Interviewer: The target is an attachment protein from Acetobacteraceae: MATQDPVIYVVADGEKARFLRLEGPQLRTIASFDLHKGSNAETDVGSIKAPRENPHEQLKEHFTRDLAGHINKAAQNSDVEGILLVAPAQALHEIREHLDKPTSKKLFKTVVKDLVNTPDHDLLKHLDRPETGWPELASV

The starting nanobody, numbered sequentially, is: QLQLVESGGGLVQAGGSMRLSCAASGTIEGKLMGWHRQAPGKQRELVAKIFYGKTTYDDSVKGRFTISRDNTKNTVYLQMNSLKVEDTAVYYCAAVDFSEGNRVYWGQGTQVTVSS

This is the structural model for those sequences.
């Protein structure tokens, strides 16, 4: 039986996010969130329908705070031991401010990129992690 | 800069057991930790690796060797049971730090000699 990868991958910006797990050689989206469709993605914890007249930055702040809550809950899952978080600098900062301490300790890598629209099969090459385990030794 | 120091090697009779320790100078949590070995005249080979709770072993040591870690002591262990003469090698502790561009750190090694 193949052992589940212990990492949850979170790819986000201020308006969209995807949670992914490594399944075989590729990442697979297991949940997605979208500010413009947020009521559908946030239904289990009480959806907030923000009026369009609110400042765009206020809507994004609610999104990243709610997203951090979802990350905190995902981190409580016993088979999630580590978190790799990918986001542009501002979104990354705001998400990290709302992570609880246990979740923050699981965050072993952050990648400052906007990859939210990158398809699942193209994501790994942008994350700068070994595909096959140990890197090859350059010399001995 | 992470430093790794192996200990616990020495001479042991075939069929015996030995436990290697690797003390790190900093946190090992979130790093890929592993044990490699190099017998005389052979290439260094991976013996076991651990990343969080996921472990992987070389086929030649499965069922006989166990890798484990204690994050509070920043220490990785290799329990070696049912030792064979072909397990004789220098054993190296290694770590990969994904936050530093997958930088690899190596220990200086500890000799394990299995006599018949």

Designer: Every structure and binding verdict here is predicted from a modelled interface, not measured.

Interviewer: Sort F51M+N102F+V104E: stronger binder, weaker binder, or no change?

Designer: Weaker, by prediction, so the start remains the working design. In it, CDR2's F51 rests against target P6, V7 and F108, while in CDR3, N102 meets target P130 and V104 grazes target W134. The variant has no reliable pose, and no single change can be blamed.

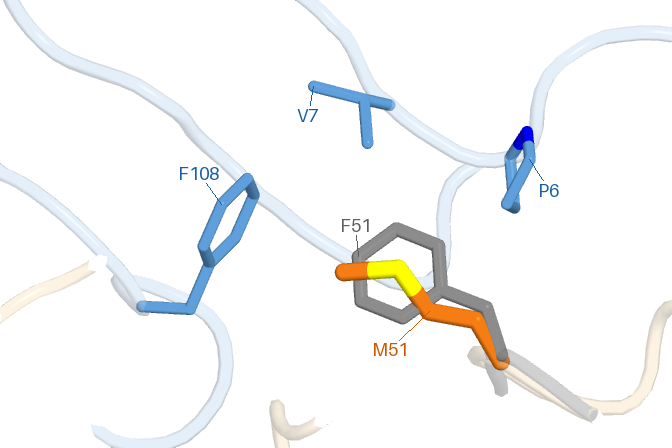
F51M, overlaid on the earlier pose near target P6, V7 and F108, with the old side chain gray, the new orange and target residues blue. Here and below, any dashes link polar atoms that lie close in one sampled model; a bond that most other predictions lack is treated as absent in the text.

Interviewer: Verdict on K54T+A94G?

Designer: Predicted detrimental. CDR2's K54 touches target T3, and CDR3's A94 lies against target W134. Shortening both may cost packing, but the variant cannot be placed with confidence.

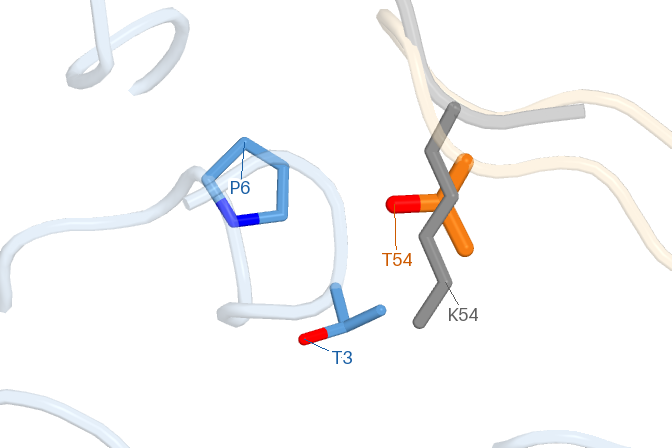
K54T beside target T3 and P6.

Interviewer: How does Y52L+F98Y+G101K look for binding?

Designer: Poor; predicted binding deteriorates. CDR2's Y52 covers target P6, E81, G82 and F108. In CDR3, F98 contacts target F108 and P130, with a backbone hydrogen bond to target K109, and G101 skims target D128. Without a dependable pose, the cause stays open.

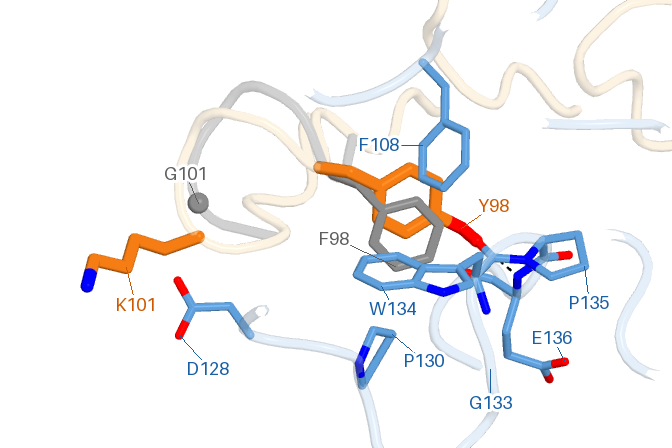
F98Y+G101K near target F108, D128, P130 and W134.

Interviewer: How would binding shift with Y52W+V96I+G101S?

Designer: It is expected to weaken. All three residues grow, including CDR3's V96, which already sits against target W134 and P135. Crowding is possible, though the new contacts are uncertain.

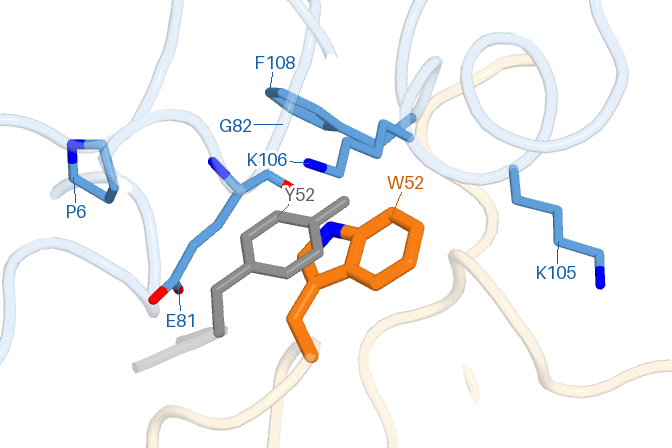
Y52W near target P6, E81, G82 and F108.

Interviewer: Evaluate L32V+F51W+Y52M: better binder, worse, or equivalent?

Designer: Worse, as modelled, so the start still stands. CDR1's L32 leans on target W134, and binder F51 and Y52 share the patch around target P6 and F108. Reshaping both areas may spoil the fit, but no trustworthy pose shows how.

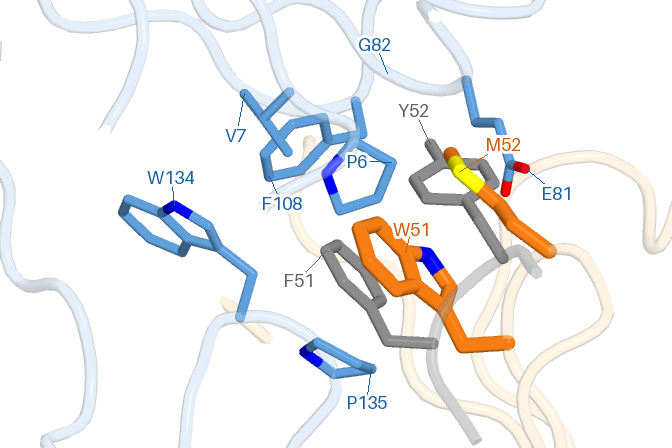
F51W+Y52M near target P6, E81, F108 and W134.

Interviewer: Which bin for G30K+Y52F+S99Q: stronger, weaker, or no change?

Designer: Far stronger in prediction, and this becomes the working design. CDR1's G30 hardly reached target F108. Lysine there lies along target K105, L107 and F108 and hydrogen-bonds to the backbone of target S104 and L107. Its amine plausibly suits carbonyls exposed where a helix ends.

Binder F52 keeps contact with target E81, G82 and F108, and CDR3's Q99 settles against that F108, which serine only brushed. Binder F98 and N102 also gain contacts with target K109. K30 adds the most visible interactions, but the three changes share the credit.

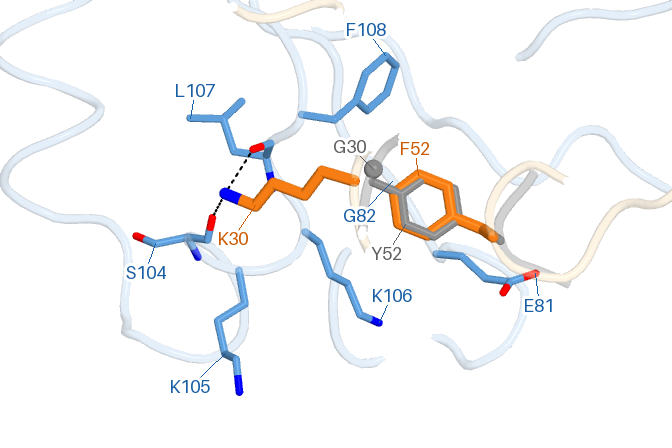
Y52F+G30K among target E81, S104, K105, L107 and F108.

Interviewer: Your verdict on F52K?

Designer: Severely detrimental, by prediction, so F52 stays. Its ring lies over target E81, G82 and F108. Lysine might seem a partner for that glutamate, yet the variant finds no convincing pose. The patch probably prefers a flat, nonpolar face to a flexible charge.

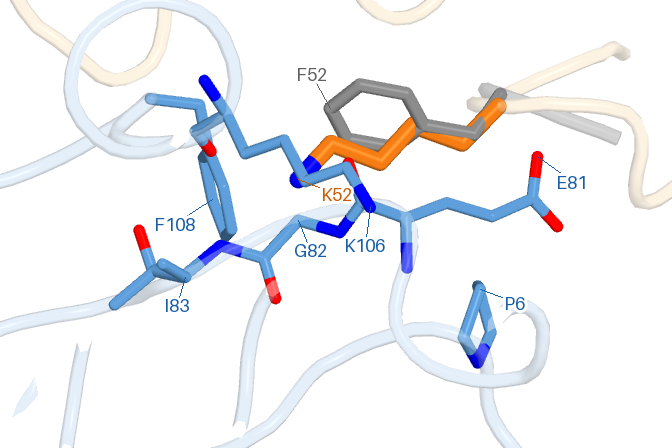
F52K, overlaid on the earlier pose near target E81, G82 and F108.

Interviewer: How does N102G look?

Designer: Very poor; modelled binding drops sharply. Binder N102 hydrogen-bonds to target K109 and the backbone of target D128. Glycine has no side chain to offer and may loosen CDR3, although its pose is too uncertain to confirm that.

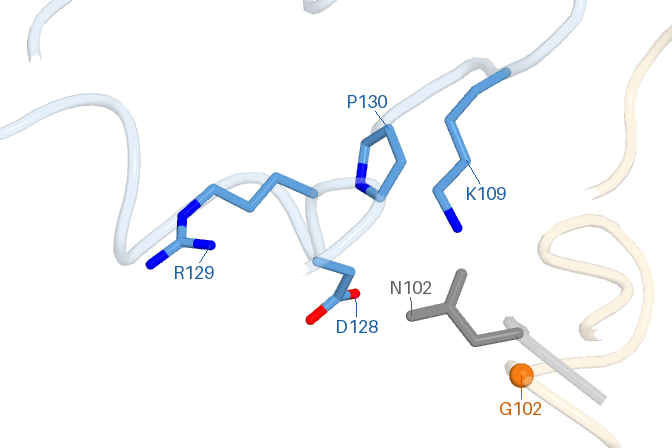
N102G beside target K109, D128, R129 and P130.

Interviewer: What would Q99L do to binding?

Designer: It is predicted to weaken it, so Q99 stays. Both glutamine and leucine rest on target F108, and the contacts don't explain the difference.

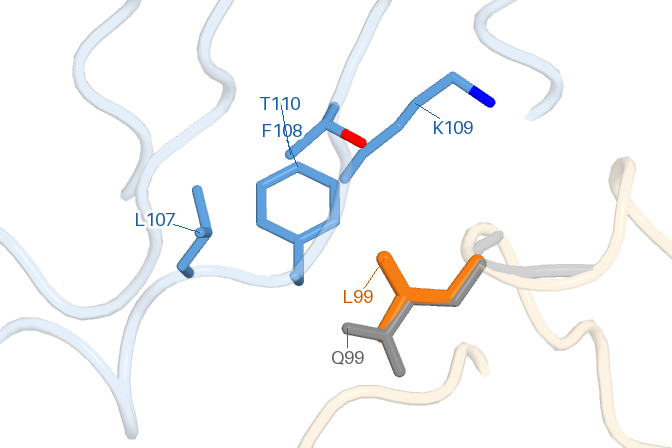
Q99L beside target L107, F108, K109 and T110.

Interviewer: Is G53S better, worse, or equivalent?

Designer: Better, as computed, and it joins the working design. This CDR2 position keeps its backbone hydrogen bond to target E81, and serine's hydroxyl adds a bond to the same residue, probably steadying the loop with little extra bulk. Binder K30 also gains a bond to the backbone of target K105.

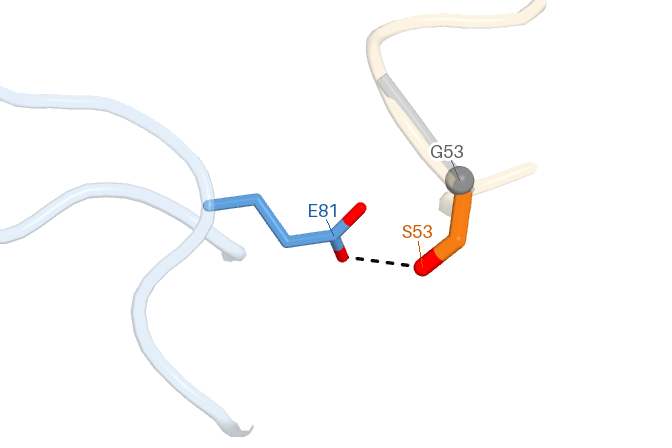
G53S beside target E81.

Interviewer: Sort Q99E+N102D: stronger, weaker, or no change?

Designer: Stronger in prediction, and both are carried forward. Binder Q99 lay against target F108 and bonded to its backbone, whereas E99 only grazes target L107 and F108. Binder position 102 trades a hydrogen bond to the backbone of target D128 for a salt bridge with target K109, while binder K30 loses its bond to target K105. The charge pair may outweigh those losses, though this round doesn't separate the changes.

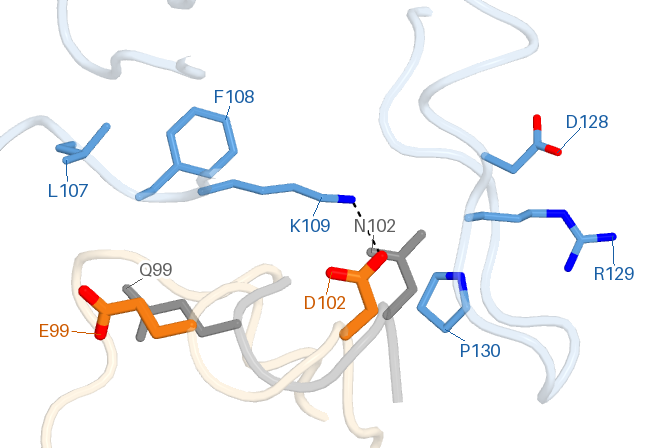
N102D+Q99E near target L107, F108, K109 and D128.

Interviewer: Verdict on D102S?

Designer: Predicted detrimental, so D102 stays. Serine hydrogen-bonds to target D128 but gives up the salt bridge with target K109. Binder K30 and K49 gain bonds to the target backbone at K105 and E131, respectively, without making up the loss. That suggests the negative charge matters here.

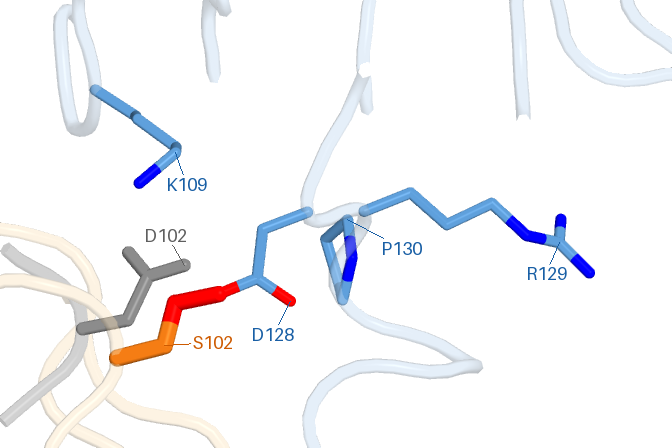
D102S beside target K109 and D128.

Interviewer: How does M33A+V96A+E99Q look?

Designer: Poor; computed binding declines. CDR1's position 33 is marginal to target W134 either way, but binder V96 packed against that ring and alanine scarcely reaches it. Binder Q99 regains its contacts with target F108, and binder K30 and F98 add others. Lost packing on the tryptophan is a plausible cause, though not an isolated one.

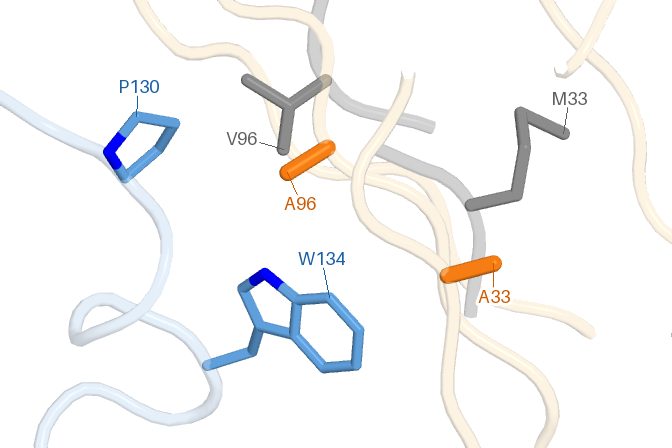
V96A+M33A near target P130 and W134.

Interviewer: How would binding shift with F98G+E99D+E100N?

Designer: It is expected to weaken greatly. Binder F98 presses on target F108 and K109, which glycine hardly touches. Binder D99 forms a backbone-to-backbone hydrogen bond with target F108, and position 100 makes no lasting contact before or after. The missing ring is the likeliest suspect of the three.

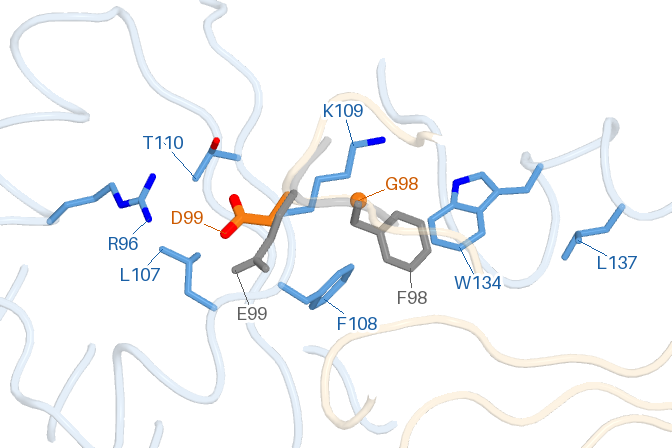
F98G+E99D near target L107, F108, K109 and T110.

Interviewer: Evaluate L32F+S53G.

Designer: Far worse, by prediction. Binder F32 still contacts target W134, as leucine did, while G53 loses the hydroxyl's bond to target E81. Undoing the favorable serine probably hurts, and the larger ring may fit less well, but their shares are unknown.

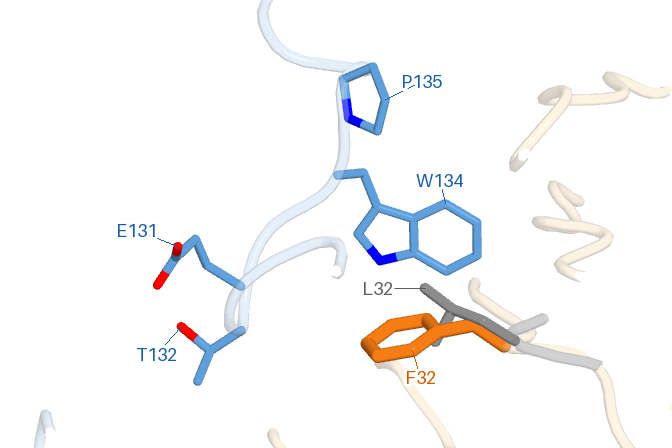
L32F near target E131, T132, W134 and P135.

Interviewer: Stronger, weaker, or no change for F51G?

Designer: Far weaker, as modelled. Binder F51 sits against target F108, and without it no reliable pose emerges. Glycine likely removes hydrophobic packing and makes CDR2 more flexible.

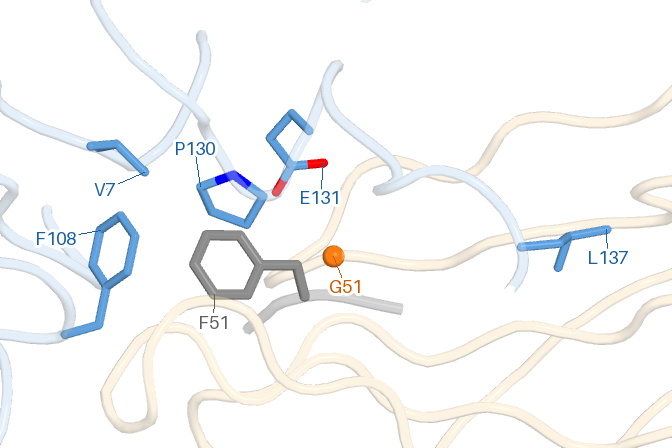
F51G near target V7, F108 and P130.

Interviewer: And the verdict on F98L?

Designer: Detrimental in prediction, so F98 stays. Leucine keeps contact with target F108 but meets target P130 instead of K109. Binder K30 gains a bond to target K105, and binder K54 reaches target E131. The broader aromatic ring seems to fill this site better.

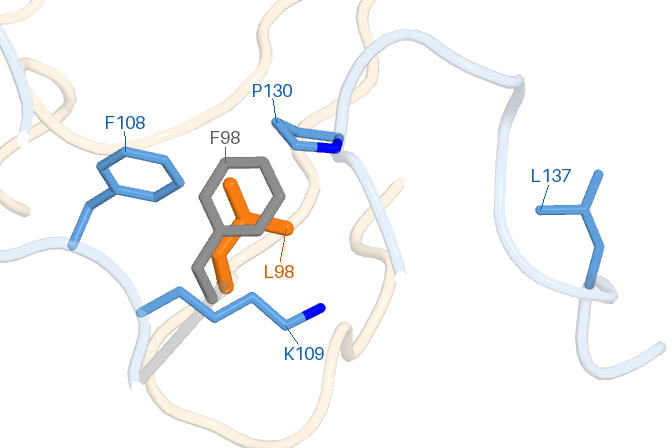
F98L near target F108, K109 and P130.

Interviewer: Which design ranks best overall?

Designer: The one carrying G30K+Y52F+G53S+S99E+N102D, which has a confidently modelled interface and is predicted to bind far better than the start: QLQLVESGGGLVQAGGSMRLSCAASGTIEKKLMGWHRQAPGKQRELVAKIFFSKTTYDDSVKGRFTISRDNTKNTVYLQMNSLKVEDTAVYYCAAVDFEEGDRVYWGQGTQVTVSS

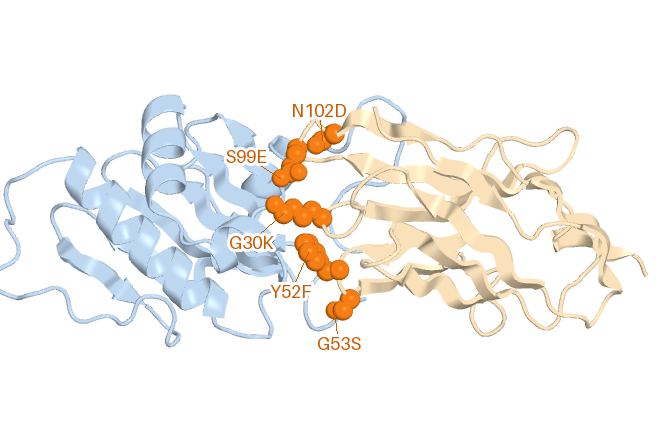
The final complex, with the target pale blue, the binder pale orange and side chains that differ from the start as orange spheres.

Interviewer: So what does this target want from a binder?

Designer: The predictions favor aromatic rings around target F108, supplied by binder F51, F52 and F98. Beside them, they favor matched polar groups: serine at binder position 53 for target E81, and aspartate at 102 for target K109. Binder K30 reaches the target backbone at S104 and L107, and binder K54 pairs with target D5, though neither lysine's contribution is isolated. Target W134 anchors another patch, met by binder L32, A94 and V96 and framework H36 and L46. Variants resizing 32, 94 or 96 all rank lower, always alongside other changes.

The predictions argue against stripping the rings, putting lysine at 52, using glycine or serine at 102, or placing leucine at 99. They also suggest that extra hydrogen bonds elsewhere need not repay a lost ring or salt bridge.